Reshaping a nanobody against a PASTA domain-containing protein

The surface this nanobody covers is centered on a short helix in a PASTA domain-containing protein from Actinotignum timonense. The helix mixes small hydrophobic side chains with charged ones, and the binder also reaches the loops and strands nearby.

The target sequence is: MPELATGLTQARSQMEALGLTVETEVRGGNGAAPGTVLGSDPEAGSRVRPGSTVELLVAGAAPDSTVPDVADMAEAEARAVLEKAGFQVQVRYRETRAAAPGTVLRQDPGPGVSAAPGQKVTLIIAAR

The starting nanobody is: QVQLVESGGGLVQAGGSLRLSCAASGSISNLLVMGWYRQAPGKQREVVATSTSEGRIYYADSVKGRFTISRDNDKNTVDLQMNNLKPEDTADYYCRAFEFIGGPRISSYWGQGTQVTVSS

Predicted complex (target, then binder):
Amino acid sequence: MPELATGLTQARSQMEALGLTVETEVRGGNGAAPGTVLGSDPEAGSRVRPGSTVELLVAGAAPDSTVPDVADMAEAEARAVLEKAGFQVQVRYRETRAAAPGTVLRQDPGPGVSAAPGQKVTLIIAAR
Amino acid sequence: QVQLVESGGGLVQAGGSLRLSCAASGSISNLLVMGWYRQAPGKQREVVATSTSEGRIYYADSVKGRFTISRDNDKNTVDLQMNNLKPEDTADYYCRAFEFIGGPRISSYWGQGTQVTVSS
């Protein structure tokens, strides 16, 4: 196995030029840009014969994940939690005396719902 | 499991200063947010200030310019320097922390509280 290019397109072309069949396994949640080659089987430096199959481990889009429950958190805390979980945060305010100002009243999607990476979570925040 | 212990409360005259400290201990993995809440008698508990492990800071409007939060990630401590104290700052002050323990799991912890009384 030669040293691999870090991009899938380039790595596939390298392997196909050597007469190899390329299969891919996508791994999400690893922080690498989609399409980054993370590794191979056989590993780099291994001896392979023409016509052999090589499996590339490729960074994909992160899989869906469950939205955290941020009810009753302060807006800043909820934002930190949701952003750490990979979501984008949008806020709207509702005048109410039911909770202290700055408190999360509601979230959409609700807690426990599966959502795509980078999906918006809208918070309704108590305002005076 | 994480335990939070506050210290530094007491009685102070209006215009004075106090410094609160909170230390986290136990099995700590990732304290994403540490901060301070307060509750005066007969009122809802409200956020005072928060600090994320990445350095983002938030202050309630009522304390901006008077209070300063600081965090030491190595010691897992968060301090609140309270200057120019007013009688309306009189409350029980509570440390709160959020731990990211994997996937969507967040654990939240409260300290037992420390009383601040500001006399006129």
């Amino acid at each position: 196995m030669p040293e691999l290019a870090t991009g899938l397109t380039q790595a596939r072309s390298q392997m196909e030029a050597l007469g190899l069949t390329v299969e891919t396994e996508v791994r999400g949640g690893n922080g690498a840009a989609p399409g980054t080659v993370l590794g191979s089987d056989p590993e780099a430096g291994s001896r392979v014969r023409p016509g052999s199959t090589v499996e590339l481990l490729v960074a994909g889009a992160a899989p869906d994940s469950t939205v955290p429950d941020v009810a009753d958190m302060a807006e800043a805390e909820a934002r930190a939690v949701l952003e750490k979980a990979g979501f984008q945060v949008q806020v709207r305010y509702r005048e109410t005396r039911a909770a202290a100002p700055g408190t999360v009243l509601r979230q959409d999607p609700g807690p426990g719902v599966s959502a795509a990476p980078g999906q918006k979570v809208t918070l309704i925040i108590a305002a005076r | 499991q994480v335990q939070l212990v506050e210290s530094g409360g007491g009685l102070v005259q209006a215009g004075g200063s106090l410094r609160l400290s909170c230390a986290a201990s136990g099995s700590i993995s990732n304290l994403l947010v540490m901060g301070w809440y307060r509750q005066a008698p007969g009122k809802q508990r409200e956020v005072v200030a928060t600090s994320t492990s990445e350095g983002r800071i938030y202050y309630a409007d009522s304390v901006k310019g008077r209070f300063t939060i600081s965090r030491d990630n190595d010691k897992n401590t968060v301090d609140l320097q309270m200057n120019n104290l007013k009688p309306e700052d009189t409350a029980d002050y509570y440390c709160r922390a959020f731990e990211f323990i994997g996937g969507p799991r967040i654990s939240s912890y409260w300290g037992q509280g420390t009383q601040v009384t500001v006399s006129s």

Residues are numbered sequentially along each chain, without an antibody numbering scheme. All structures and outcomes here are computed predictions, and none has been tested experimentally.

At the start, the nanobody's three variable loops, the CDRs, meet the target helix around E77, V81 and K84. Its framework joins in, with Y37 hydrogen bonding to target E77 and Q44 to the backbone of target A100. Each mutant is made from, and compared with, the best design so far, called the working design.

The first substitution is I106→V in CDR3, and predicted affinity increases. Isoleucine rests against target V81, and valine does the same with one carbon fewer. The contacts do not explain the gain, though the shorter side chain may fit more comfortably. V106 enters the working design.

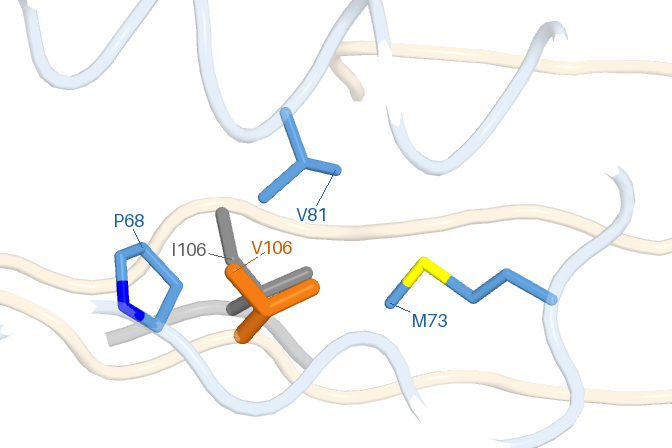
I106→V beside target P68, M73 and V81, with the old side chain gray, the new one orange and target residues blue. Each close-up shows one of several predicted models, with close polar atoms joined by dashes; the discussion ignores those that don't recur across predictions.

At the same position, V106→L makes predicted binding much weaker. Valine touches target V81, but with leucine the model cannot place the nanobody reliably. Valine and isoleucine both branch right next to the backbone, while leucine branches farther out, so shape may matter here as well as hydrophobicity. V106 stays.

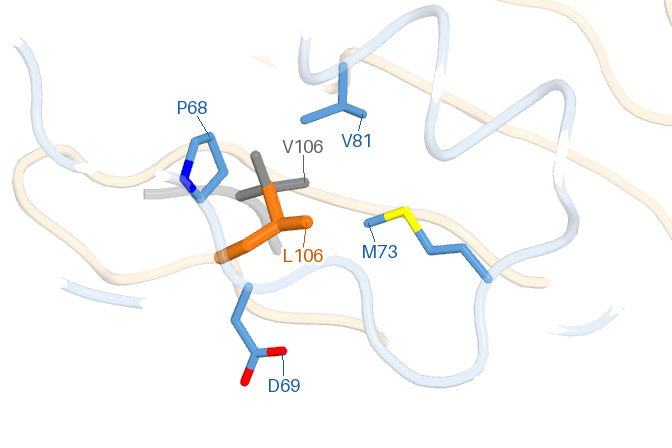
V106→L with target P68, D69, M73 and V81.

With R96→F, at the base of CDR3, predicted affinity decreases sharply. The arginine forms a salt bridge with target E77, an attraction between opposite charges that phenylalanine cannot supply. Losing it plausibly explains why the mutant has no dependable binding arrangement, and the arginine is kept.

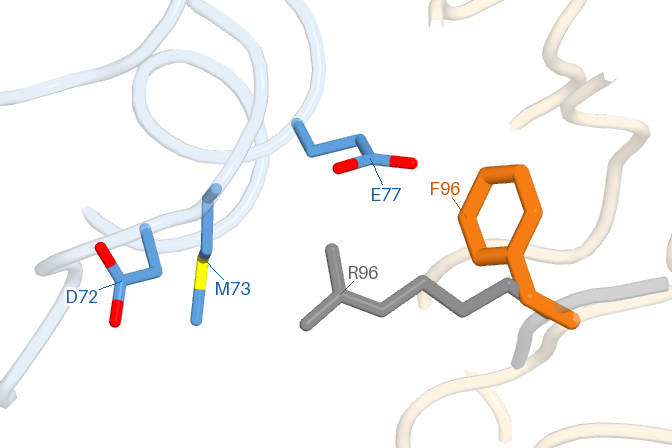
R96→F laid onto the earlier design's pose, near target D72, M73 and E77.

In CDR2, T50→E causes the modelled interface to deteriorate badly. Threonine lies against target E77, whereas the mutant's position on the target is uncertain. A longer, negatively charged side chain would probably crowd and repel that glutamate.

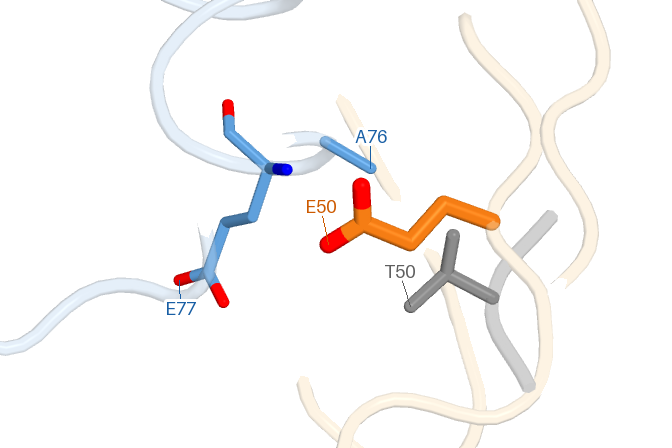
T50→E next to target A76 and E77.

Predicted affinity is also far lower with T50→Y. Threonine's contact with target E77 again gives way to an unresolved complex. Tyrosine is uncharged and retains a hydroxyl group, so the likely trouble is the bulk of its ring. The working design keeps T50.

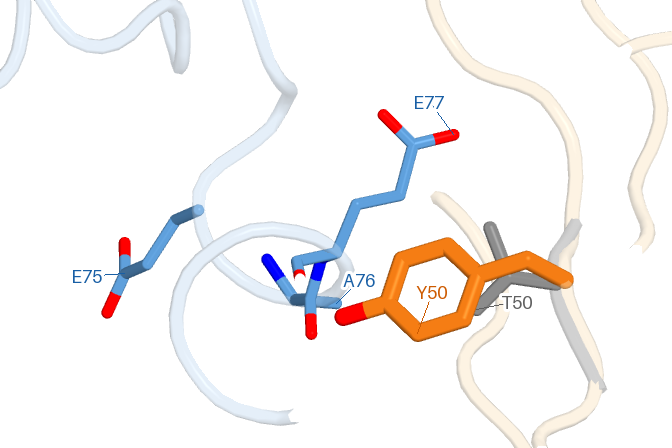
T50→Y superimposed on the earlier design's pose, with target E75, A76 and E77.

Back in CDR3, F98→K leaves predicted binding far weaker. The phenylalanine ring sits against target M73 and E77, and the lysine mutant finds no convincing placement. A positive charge might seem a good match for E77, but this position appears to need a nonpolar surface against the methionine. F98 stays.

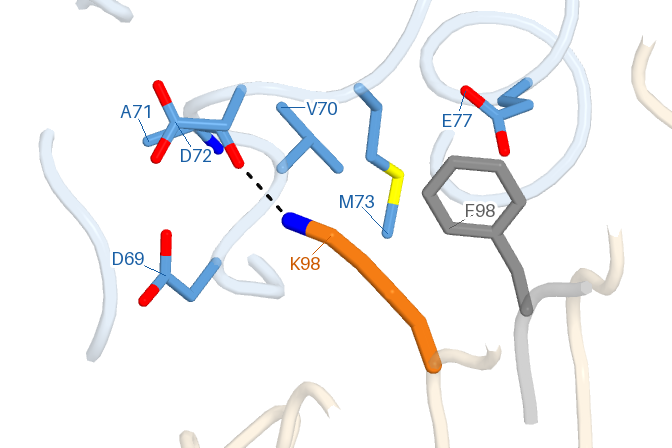
F98→K alongside target D69 through M73, and E77.

Farther along CDR3 comes P104→N, and predicted affinity increases greatly. Proline simply touches target T66. Asparagine hydrogen bonds to the backbone of T66 and lies against P68, using polar groups that proline lacks.

The change spreads across the interface. Binder Q44 and R96 gain hydrogen bonds to the backbones of target R97 and D72, respectively, and binder F100 picks up the contact with target V81 that V106 loses. Both the new bonding and release from proline's rigid ring may contribute. N104 is carried forward.

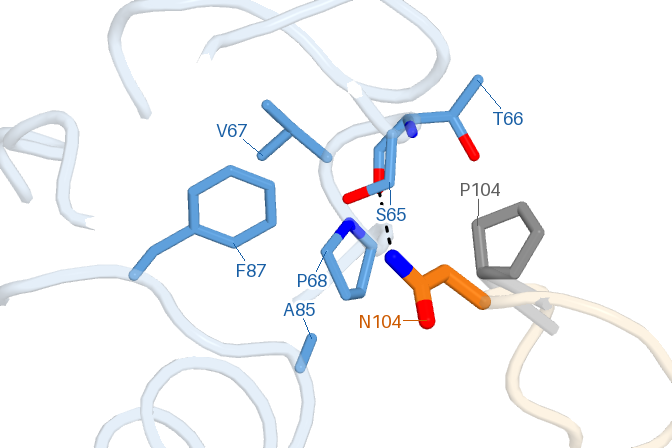
P104→N among target S65, T66, V67, P68, A85 and F87.

The next mutant carries R96→G, and its predicted affinity is much lower. Arginine now provides the hydrogen bond to the target's D72 backbone as well as the salt bridge with E77. Glycine has no side chain to do either job, which probably accounts for the model's failure to settle on a complex. R96 remains.

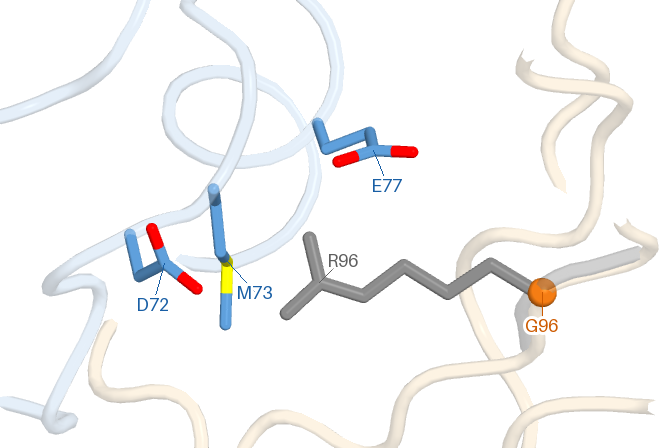
R96→G laid onto the earlier design's pose, with target D72, M73 and E77.

With Y58→D in CDR2, predicted binding is about the same. Tyrosine touches target A76, and so does the much smaller, charged aspartate. That tolerance suggests this contact does not depend on an aromatic ring. With nothing gained, the working design retains Y58.

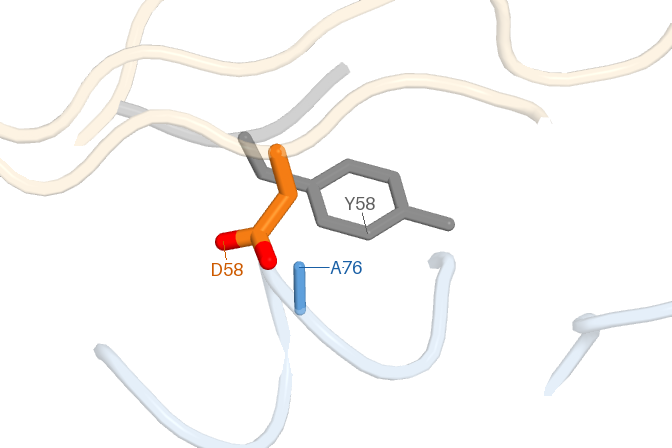
Y58→D beside target A76.

Also in CDR2, T50→V leaves predicted affinity essentially unchanged. Valine preserves threonine's contact with target E77 and adds one with A76. The two side chains are nearly the same shape, so the hydroxyl seems dispensable. Together with the glutamate and tyrosine results, this points to a space suited to something small and uncharged. T50 stays.

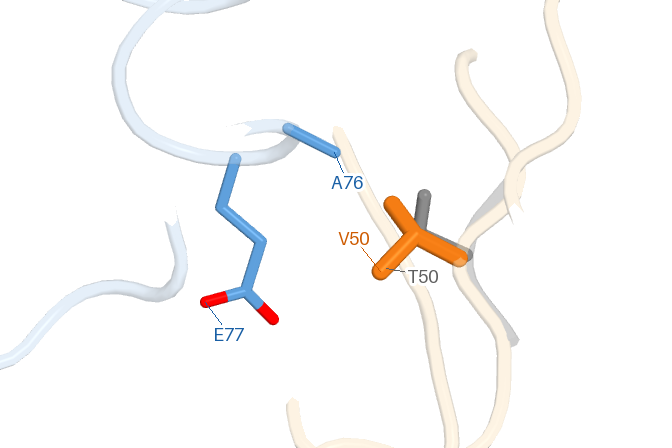
T50→V against target A76 and E77.

For R96→L in CDR3, the modelled interface deteriorates severely. Leucine can reproduce neither the salt bridge with target E77 nor the hydrogen bond to D72, and no trustworthy complex emerges. Phenylalanine, glycine and leucine differ widely in size, so their shared lack of arginine's charged tip is the likeliest explanation. Arginine is retained.

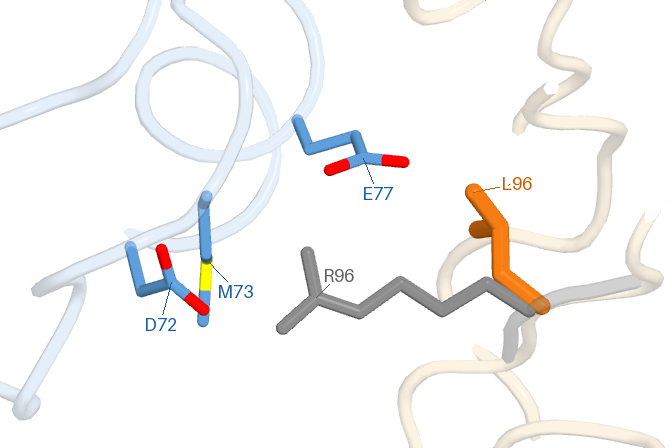
R96→L placed on the earlier design's pose, near target D72, M73 and E77.

F98→K returns, now in the design containing N104, and predicted affinity again drops steeply. In place of phenylalanine's contacts with target M73 and E77, there is no reliable binding geometry. The gain elsewhere in CDR3 apparently cannot offset a charge here, and the mutant is set aside.

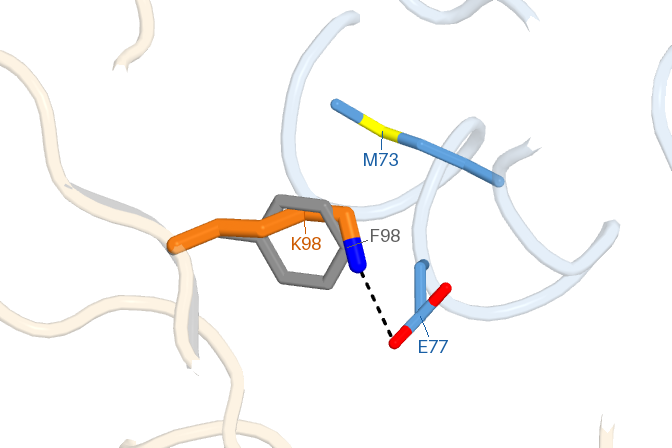
F98→K with target M73 and E77.

Predicted binding is much weaker with T52→H in CDR2. Threonine only grazes target A80, and histidine just brushes E77 and A80. The losses lie in the binder's framework: Y37 gives up a hydrogen bond to the backbone of target A74, and Q44 loses its bond to R97 and its contact with A99. The larger ring may nudge the whole nanobody out of position. T52 is kept.

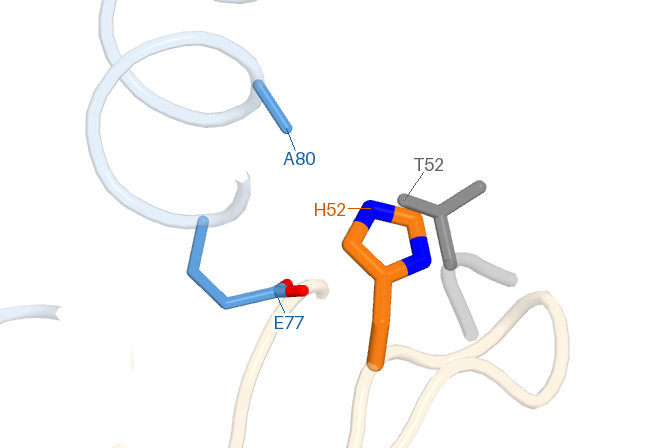
T52→H near target E77 and A80.

At the CDR3 position changed earlier, N104→I produces a large decrease in predicted affinity. Asparagine bonds to the target's T66 backbone and touches P68, while the isoleucine mutant cannot be docked with any certainty. Neither isoleucine nor proline has a hydrogen-bonding side chain, which suggests that polarity matters beyond simply removing proline. N104 stays.

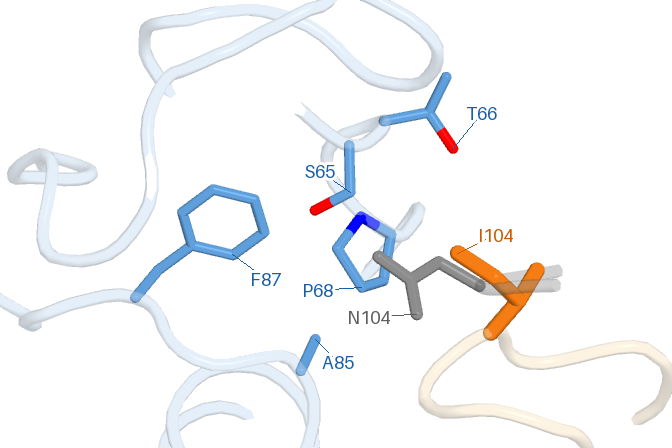
N104→I overlaid on the earlier design's pose, with target S65, T66, P68, A85 and F87.

In CDR1, L32→P lowers predicted affinity. Leucine leans on target V81 and K84, but proline makes no lasting contact. The framework also loses the same contacts with target A74, R97 and A99 as in the histidine mutant. Proline probably falls short of the helix and may bend the loop, so leucine remains.

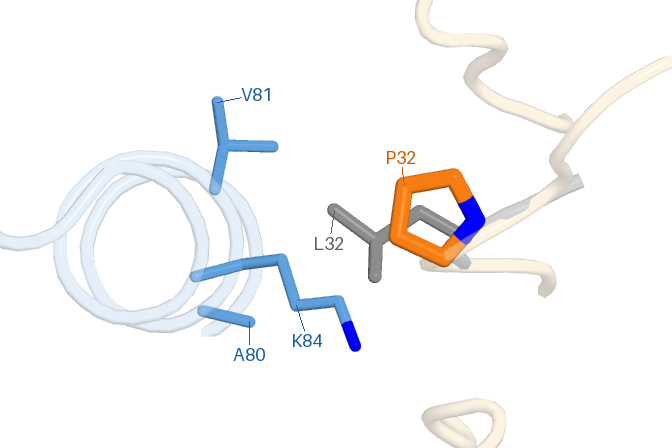
L32→P opposite target A80, V81 and K84.

With F98→L in CDR3, predicted affinity holds roughly steady. Leucine takes over the ring's contacts with target M73 and E77. Elsewhere, binder L32, F100 and V106 gain contacts with target A80, A85 and V81, respectively. Meanwhile binder T50 leaves target E77, E54 loses a salt bridge with target K84, and R96 loses its bond to D72. These shifts seem to cancel, and the working design keeps F98.

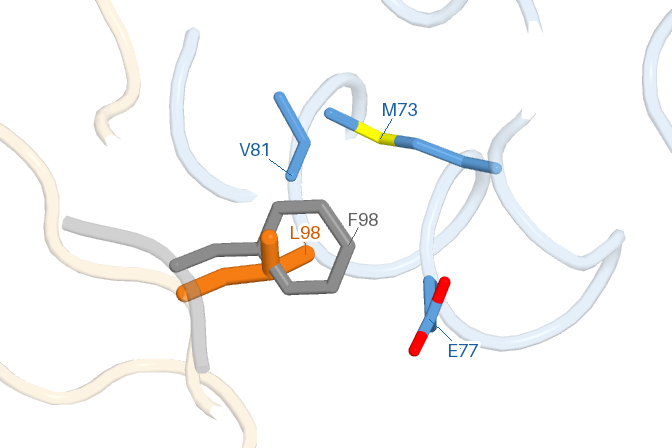
F98→L beside target M73, E77 and V81.

The related substitution F98→I makes predicted binding stronger. Isoleucine also meets target M73 and E77, and the mutant shares the leucine version's gains at A80 and A85 and its losses at K84 and D72. Here, though, binder T50 stays against target E77, and R96 adds close packing to its salt bridge with that residue. Isoleucine's shape may let its neighbors gather more snugly around the glutamate. I98 joins the working design.

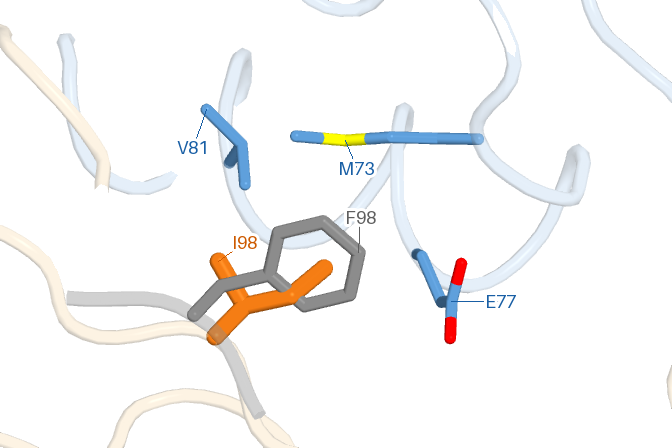
F98→I beside target M73, E77 and V81.

In CDR2, R56→K brings no appreciable change in predicted affinity. Arginine forms a salt bridge with target E83, and lysine maintains it. Either positive side chain appears to serve, and R56 stays.

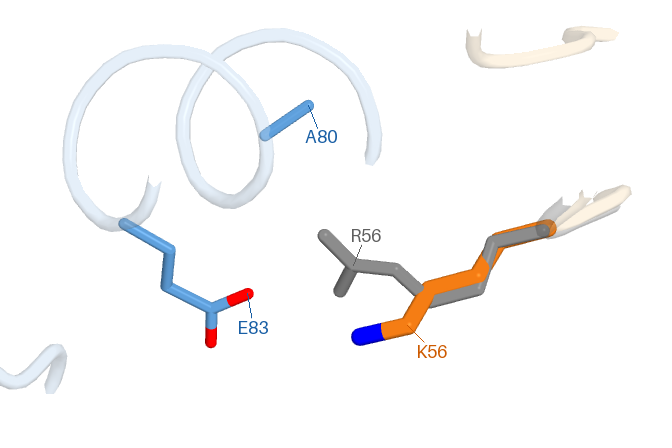
R56→K with target A80 and E83.

The best design overall combines I106→V, P104→N and F98→I, all in CDR3. Its predicted binding is far stronger than that of the starting nanobody, and the model is confident about the interface.

The final sequence is: QVQLVESGGGLVQAGGSLRLSCAASGSISNLLVMGWYRQAPGKQREVVATSTSEGRIYYADSVKGRFTISRDNDKNTVDLQMNNLKPEDTADYYCRAIEFIGGNRVSSYWGQGTQVTVSS

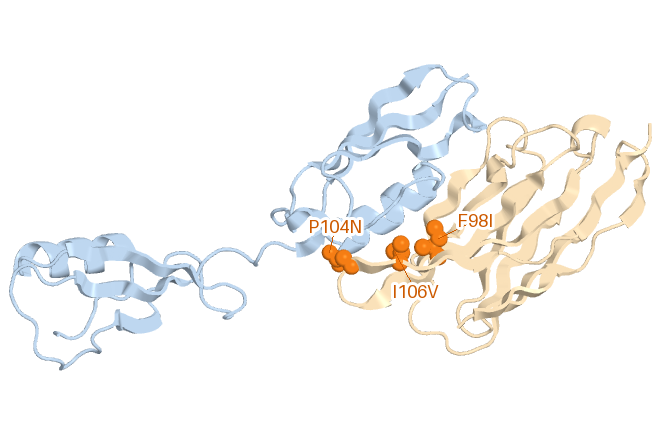
The whole final complex, with the target pale blue, the binder pale orange and side chains that differ from the start as orange spheres.

The predictions favor a binder that surrounds target E77, with arginine at 96 for the salt bridge, Y37 for a hydrogen bond, and a small uncharged threonine or valine at 50. They favor hydrophobic side chains over target M73 and V81: isoleucine at 98, valine at 106, and L32 and F100 along the helix. Asparagine is preferred at 104, where in the final design it bonds to target S65 and the T66 backbone, while binder Q44 holds the backbone of target R97 and A100. There is more latitude at 56, where arginine or lysine pairs with target E83, and at 58.

The same predictions argue against removing the charge at 96, introducing lysine at 98, or putting bulky or acidic residues at 50. Histidine at 52, proline at 32, leucine at 106 and nonpolar residues at 104 are also best avoided.